# Side-chain changes in a minibinder against a Claviceps lipid transfer protein

Target, the phosphatidylglycerol/phosphatidylinositol transfer protein from Claviceps: MKISTILSALTVMGTVNPVRAVNAKNIVFNIEGCPDSAPVCIFQLGQKASLEVSFKTISTFTSTHLTMSGRYGPTRVPIPLIPTEACDTWGLQCPSEAGAQQTLKIEVPIPRKGWLRGQFELQMKLYDGKRDLLLCKTFPVEI

Starting design, a 64-residue minibinder: MSPRGSALVLALIYHFFAVVGNKQAIEMMRKKGDNDMPRLRHFQRMVAYHQRMEVETIAAEKAL

Predicted starting complex, target first:
């Protein structure tokens, strides 16, 4: 019963694996305006969306590549984050040794535009410079 | 929202954040004293391109 409930809860967050880690462990997400008990993150038009991820690295890396995408209905589109290098700009300390504690911070303005209202599935992926996936978070959002 | 309308909204999302990101890249170059002029011109062209695409996408949506 509890194992099935846990798997169902992960599915309800809009993905089979809402946090996928390959080269990271001890992953903690804090999404402003999205309490842990909420099934959907509520973002406000005209305010910033703030996402913070704390994790411990498994392998070394000297550079990273950060991506964001959104699904609206049947279609997924990239949401360009520039720069894609998360070292420094998004709070990562590079080079990173194996076992290092890292914090990634993304703040993105949400335009005050009515056409943005709706339900989306956001996906954030962080890769190292070798193109290996460090972590991936998928979460439903209502704007 | 129709499937065509969904595609226009996603295009608006893409172009809006492309403008934001390229403007941030320009500001970061300025803060760091980065004098790579071809790179700066690339970011400036991307801002102008994506701003134009926002206008064109809104016009296409209103025609629906």
């Amino acid at each position: 019963m509890k194992i099935s409930t846990i798997l169902s809860a992960l599915t309800v967050m809009g993905t089979v694996n809402p946090v996928r880690a390959v080269n990271a462990k001890n992953i903690v997400f804090n999404i402003e305006g999205c309490p842990d008990s909420a099934p959907v993150c509520i973002f406000q038009l005209g305010q910033k969306a703030s996402l913070e991820v704390s994790f411990k690295t498994i392998s070394t890396f000297t550079s990273t590549h950060l991506t964001m995408s959104g699904r609206y209905g049947p279609t997924r589109v990239p949401i360009p984050l520039i720069p894609t290098e998360a070292c420094d700009t998004w709070g990562l300390q590079c080079p990173s040794e194996a076992g290092a504690q890292q914090t990634l911070k993304i703040e993105v303005p949400i335009p005050r535009k009515g056409w943005l209202r709706g339900q989306f599935e956001l996906q954030m992926k962080l890769y190292d410079g070798k193109r290996d996936l460090l972590l991936c978070k998928t979460f439903p959002v209502e704007i | 929202m129709s499937p065509r309308g969904s595609a226009l909204v996603l295009a608006l999302i893409y172009h809006f954040f492309a403008v934001v990101g390229n403007k941030q890249a320009i500001e970061m170059m300025r803060k760091k004293g980065d004098n790579d002029m071809p790179r700066l011109r690339h970011f400036q062209r991307m801002v102008a391109y994506h701003q134009r695409m926002e206008v064109e996408t809104i016009a296409a949506e209103k025609a629906l």

The site was largely hydrophobic. The binder's first helix lay across target strand residues including Tyr72, Val77, Pro109 and Phe120, loop residues including Ile79, Pro80 and Pro111, and the helical pair Trp115 and Leu116.

All complexes here were modelled, so both structures and binding outcomes are predictions, not measurements. Each candidate was compared with its parent, the best design up to that point.

## 1. M1L

Once M1L was made, the predicted interaction stayed about as strong as in the parent, which was kept. Binder Met1, in the N-terminal loop, had rested on target Tyr72. Leucine found no lasting partner, and binder Ser6 also left Tyr72, suggesting that these contacts contributed little.

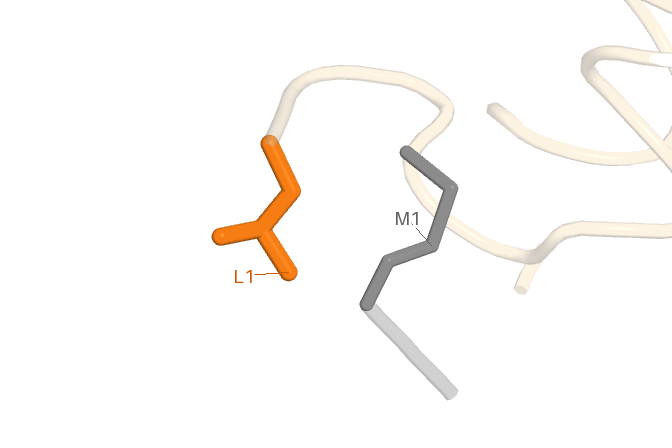
M1L, with the parent laid onto the new pose, the old side chain gray and the new one orange; target residues, blue in other close-ups, are too distant to appear. Dashes in these pictures mark polar contacts in a single prediction; a bond that most other predictions lack is treated as absent in the text.

## 2. G21A

In the model, G21A left the binder far better at binding the target, and this candidate became the parent. Gly21, in the first helix, had only grazed target Ile82, whereas alanine nestled against Pro80, Leu81 and Ile82. The added methyl group probably filled a small hydrophobic gap, and alanine's greater helix propensity may also have helped.

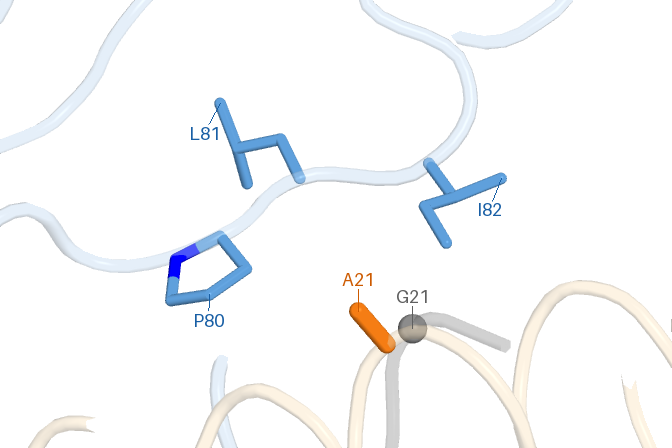
G21A beside target Pro80, Leu81 and Ile82.

## 3. E61L

Following E61L, the modelled complex was about equally stable, and the change was not adopted. Neither glutamate nor leucine at this second-helix position held a contact with the target, which may explain why losing the charge mattered so little.

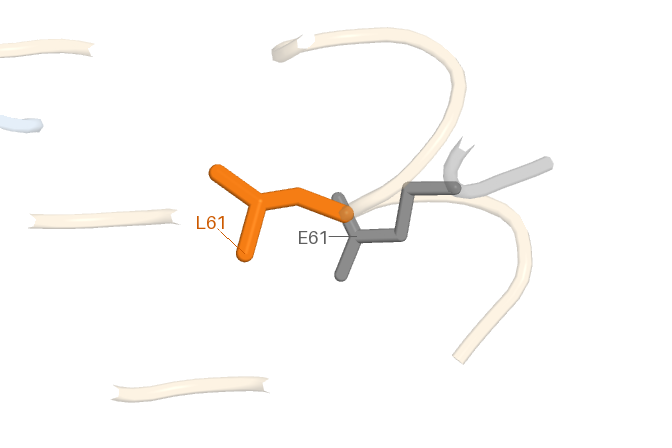
E61L, with no target residue near enough to draw.

## 4. L12D, F17Y and V20K

The L12D, F17Y and V20K variant was predicted to bind far worse and could not be placed reliably on the target. In the parent, binder Leu12 had touched target Trp115, Phe17 had met Ile79 and Val108, and Val20 had covered Pro109. Adding charges and a hydroxyl to this nonpolar face plausibly made it costly to bury, though no single change could be blamed.

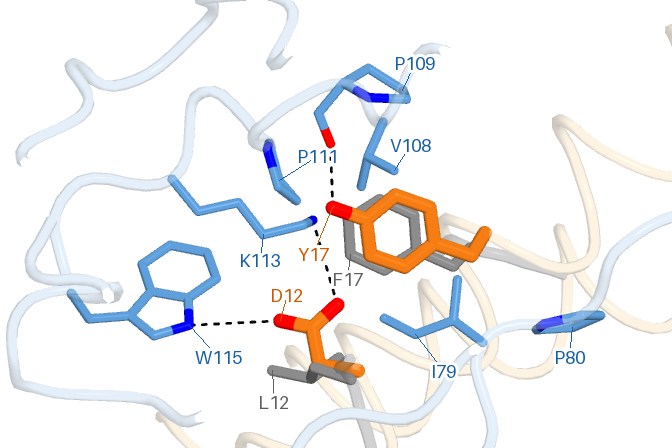
F17Y and L12D with target residues including Ile79, Val108 and Trp115.

## 5. A21I

Introducing A21I gave far looser predicted binding. Binder Ala21 had fitted against target Pro80, Leu81 and Ile82, but with isoleucine no dependable arrangement emerged. Isoleucine branches at its beta carbon, and bulk so near the helix backbone may have crowded the target loop.

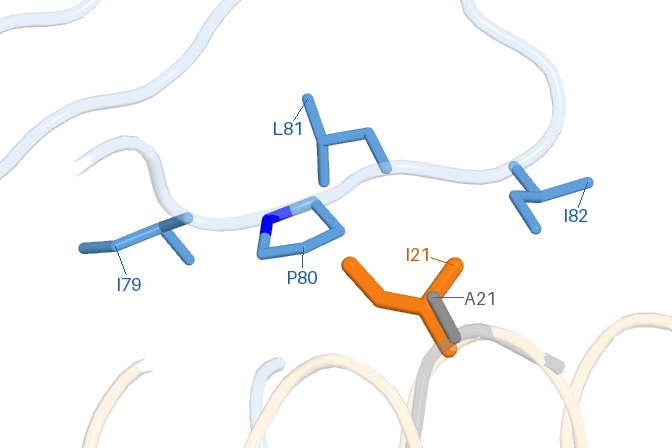
A21I laid onto the parent's pose, with target Ile79, Pro80, Leu81 and Ile82.

## 6. A25Q, M28Y and F43L

Once A25Q, M28Y and F43L were made, the computed interaction was weakened. Binder Gln25 still touched target Ile82, as alanine had. Binder Met28 had lain against target Pro83, Thr89 and Trp90; tyrosine kept only Thr89 and added a hydrogen bond to Asp88. On the second helix, Leu43 lost phenylalanine's contact with target Ile82. Lost nonpolar packing may have outweighed the new bond, but the changes were not tested separately.

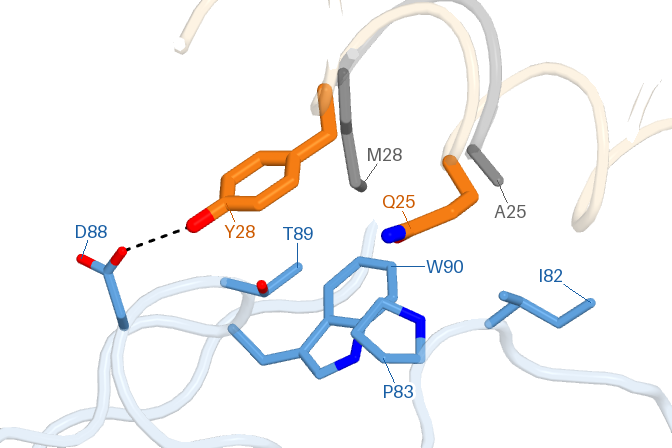
M28Y and A25Q with target Ile82, Pro83, Asp88, Thr89 and Trp90.

## 7. A21F

In the model, A21F appeared to leave binding no better or worse, so alanine stayed. Phenylalanine retained target Pro80, Leu81 and Ile82 and reached Trp90 and Val108, while binder Phe17 gained target Pro80. The wider contact brought no clear benefit, but it argued against size alone as isoleucine's problem. Phenylalanine is unbranched at the beta carbon and probably carried its bulk beyond the tight spot.

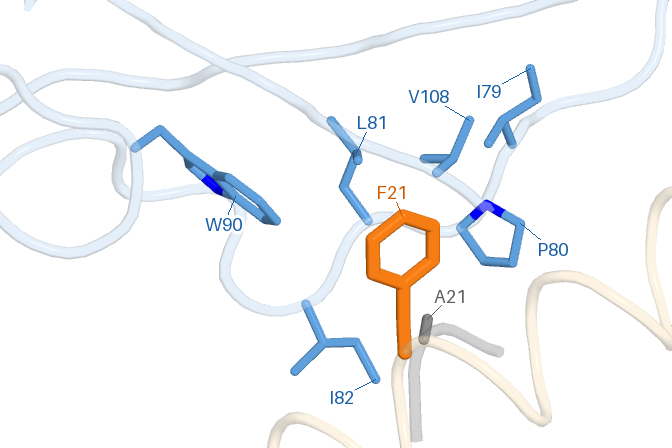
A21F among target Ile79, Pro80, Leu81, Ile82, Trp90 and Val108.

## 8. K32Q

Following K32Q, the predicted stability of the complex was essentially unchanged, and the parent was retained. Neither lysine nor glutamine at this first-helix position engaged the target consistently, so the positive charge seemed dispensable.

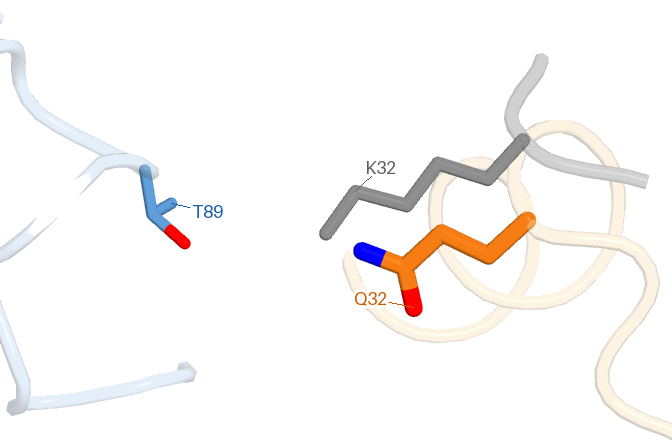
K32Q with target Thr89.

## 9. L10F, F17I and A25F

The candidate carrying L10F, F17I and A25F bound far worse in the prediction, and its position on the target was uncertain. Previously, binder Leu10 had contacted target Tyr72, Thr75 and Val77, Phe17 had met Ile79 and Val108, and Ala25 had sat against Ile82. All the replacements were hydrophobic, which pointed to a mismatch of shape without revealing where.

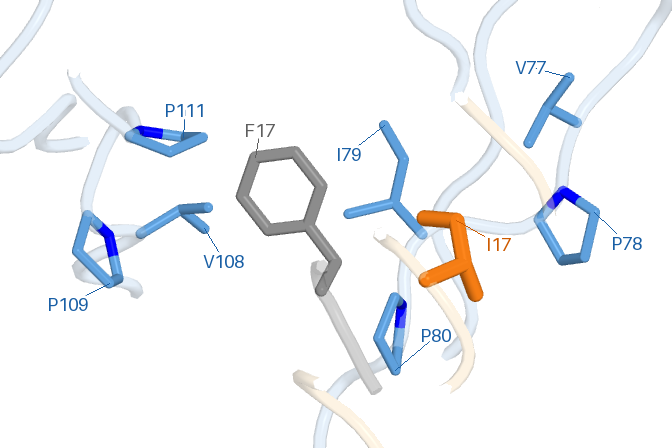
F17I with target residues including Ile79, Pro80, Val108 and Pro111.

## 10. F17L

With F17L introduced, modelled binding was looser. Leucine kept target Ile79 but exchanged Val108 for Pro80. Elsewhere, binder Val9 lost target Tyr72 and binder Ala21 lost Leu81. The aromatic ring probably filled this central space more fully and helped seat the rest of the helix.

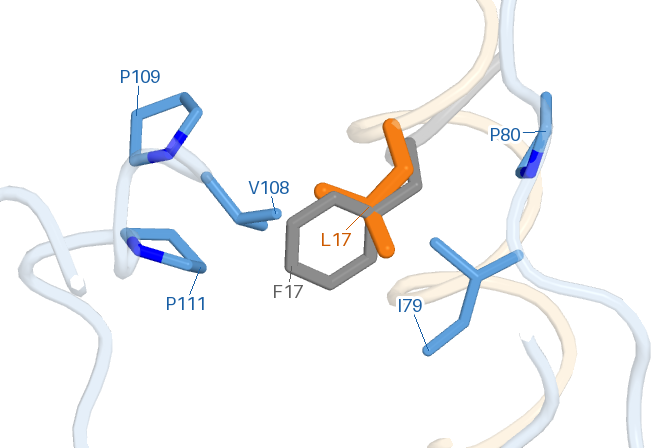
F17L with target Ile79, Pro80, Val108, Pro109 and Pro111.

## 11. Y14H

Once Y14H was made, the predicted interaction was undermined. Binder Tyr14 had spread over target Val77, Pro78 and Pro80. Histidine still touched Val77 and Pro80 and hydrogen-bonded to the Pro78 backbone, while binder Val9 gained target Phe120 and Ile13 gained Ile79. These contacts did not readily explain the decline, although tyrosine's larger ring may suit a proline-rich surface better.

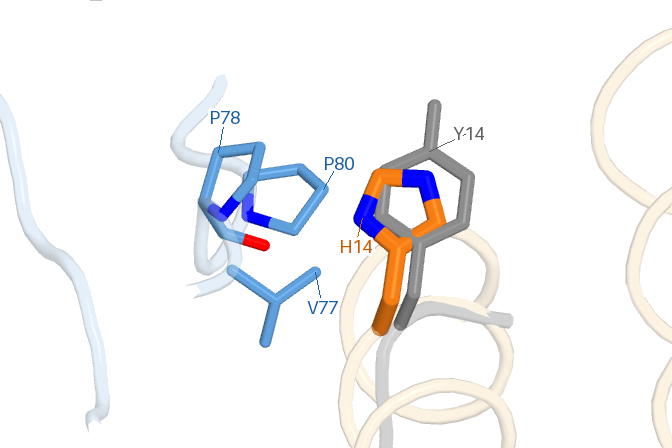
Y14H against target Val77, Pro78 and Pro80.

## 12. L10V, A21V and K32L

In the model, L10V, A21V and K32L together left the binder far worse at binding, with no trustworthy bound structure. In the parent, Leu10 had met target Tyr72, Thr75 and Val77, Ala21 had met Pro80 through Ile82, and Lys32 had lacked a regular partner. Beta-branched Val21 was a reasonable suspect given A21I, but the other changes could have contributed.

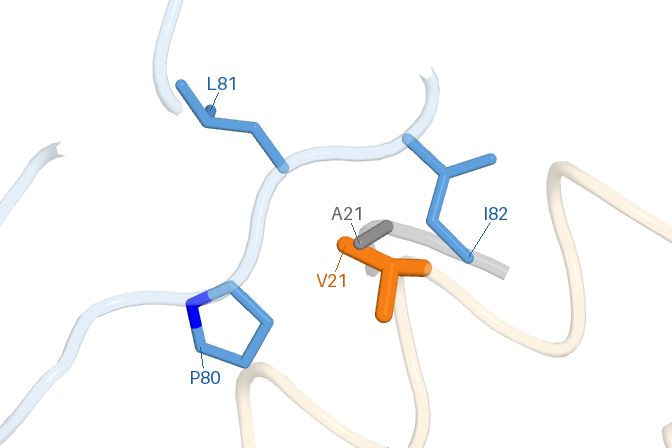
A21V beside target Pro80, Leu81 and Ile82.

## 13. F16A

Following F16A, the complex was predicted to be far more stable, and this candidate became the parent. Alanine touched target Pro111 and Trp115, just as phenylalanine had, but its neighbours shifted. Binder Phe17 traded target Val108 for Ile110 and Pro111, and Ile13 gained Tyr72, while binder Ser6 lost Tyr72 and Leu10 lost Val77. The large ring may have propped the helix away from a better fit.

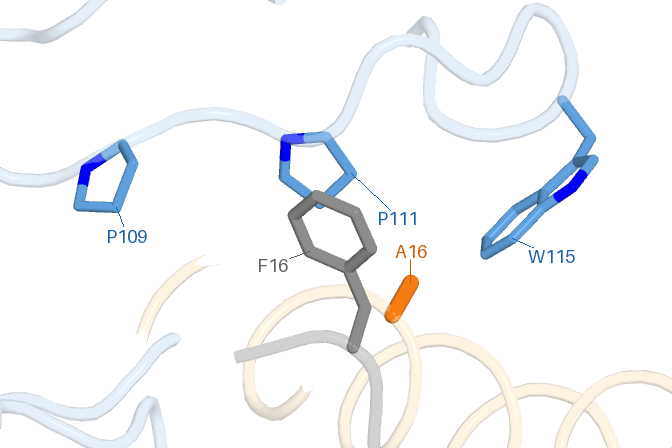
F16A with target Pro109, Pro111 and Trp115.

## 14. Q24E

The Q24E variant was expected to bind about as well as its parent and was not carried forward. Binder Gln24 had hydrogen-bonded to the backbone of target Glu107 and touched Pro109. Glutamate instead lay against target Lys48 and formed a salt bridge, apparently an even trade.

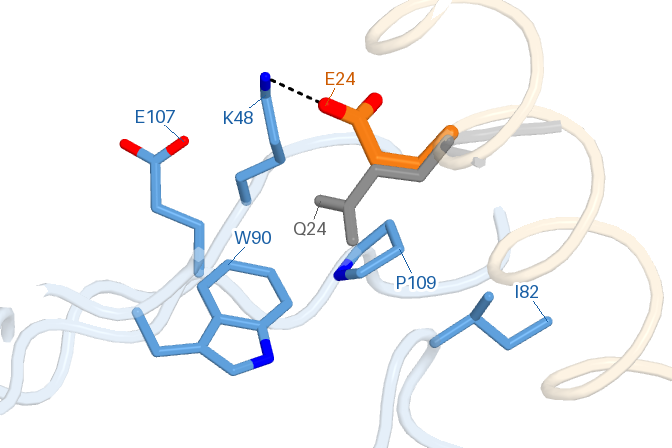
Q24E with target Lys48, Ile82, Trp90, Glu107 and Pro109.

## 15. V20E

Introducing V20E left computed binding steady, and valine was kept. Both side chains rested on target Pro109 and Pro111. Glutamate's methylene groups could plausibly supply that packing while its carboxylate pointed toward water.

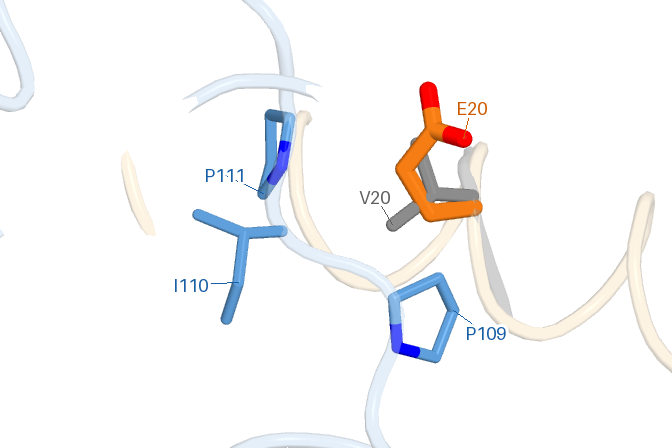
V20E over target Pro109, Ile110 and Pro111.

## 16. S6R, L10K and E61L

Once S6R, L10K and E61L were made, the predicted interaction was strengthened, and all three were kept. Binder Arg6 brushed target Pro74 and Thr75, where serine had made no stable contact. Position 10 moved from target Tyr72 and Thr75 to Thr75 and Val77, probably using lysine's aliphatic stem, and binder Ile13 gained Val77. Position 61 still had no lasting contact. Since E61L alone had been neutral in an earlier parent, the first-helix changes were the likelier source, though neither was isolated.

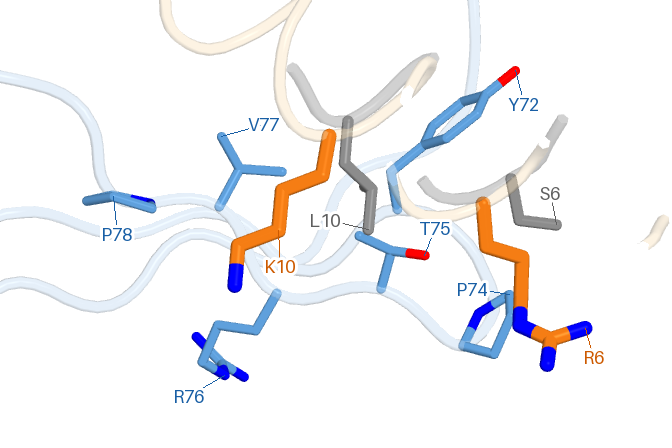
L10K and S6R with target residues including Tyr72, Pro74, Thr75 and Val77.

## The final design

Candidate 16 was the best overall, with predicted binding far better than at the start. It carried S6R, L10K, F16A, G21A and E61L.

Final sequence: MSPRGRALVKALIYHAFAVVANKQAIEMMRKKGDNDMPRLRHFQRMVAYHQRMEVETIAALKAL

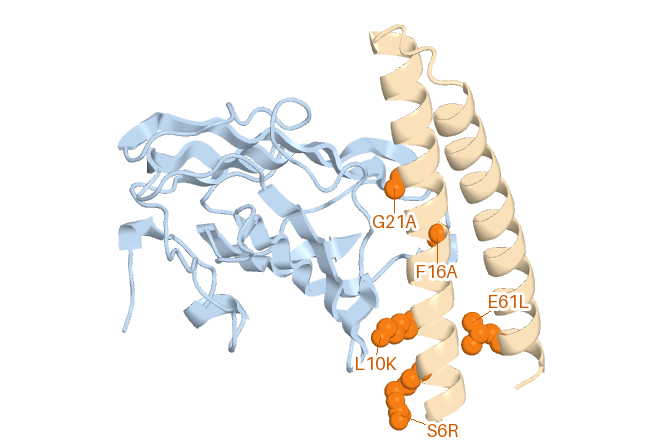
The whole final complex, with the target pale blue, the binder pale orange and side chains that differ from the start as orange spheres.

## What this target wants from a binder

The predictions favored a helix with a mostly nonpolar face. Binder Val9, Leu12 and Ile13 covered the target patch of Tyr72, Trp115, Leu116 and Phe120. Tyr14 and Phe17 lay around target Pro78 to Pro80, and each fared better than the smaller replacement tested alone. Alanine was strongly preferred to phenylalanine at binder position 16 and to glycine at 21, where phenylalanine was also tolerated. Binder Ala25, Met28 and Phe43 extended the packing to target Ile82 and Trp90.

Charged side chains were accommodated at binder positions 6, 10, 20 and 24, and in the final model binder Glu27 and Glu54 formed salt bridges with target Lys48 and Lys113, respectively. The predictions argued against beta-branching at binder position 21, shrinking the aromatics at 14 and 17, and making several nonpolar contact residues polar at once.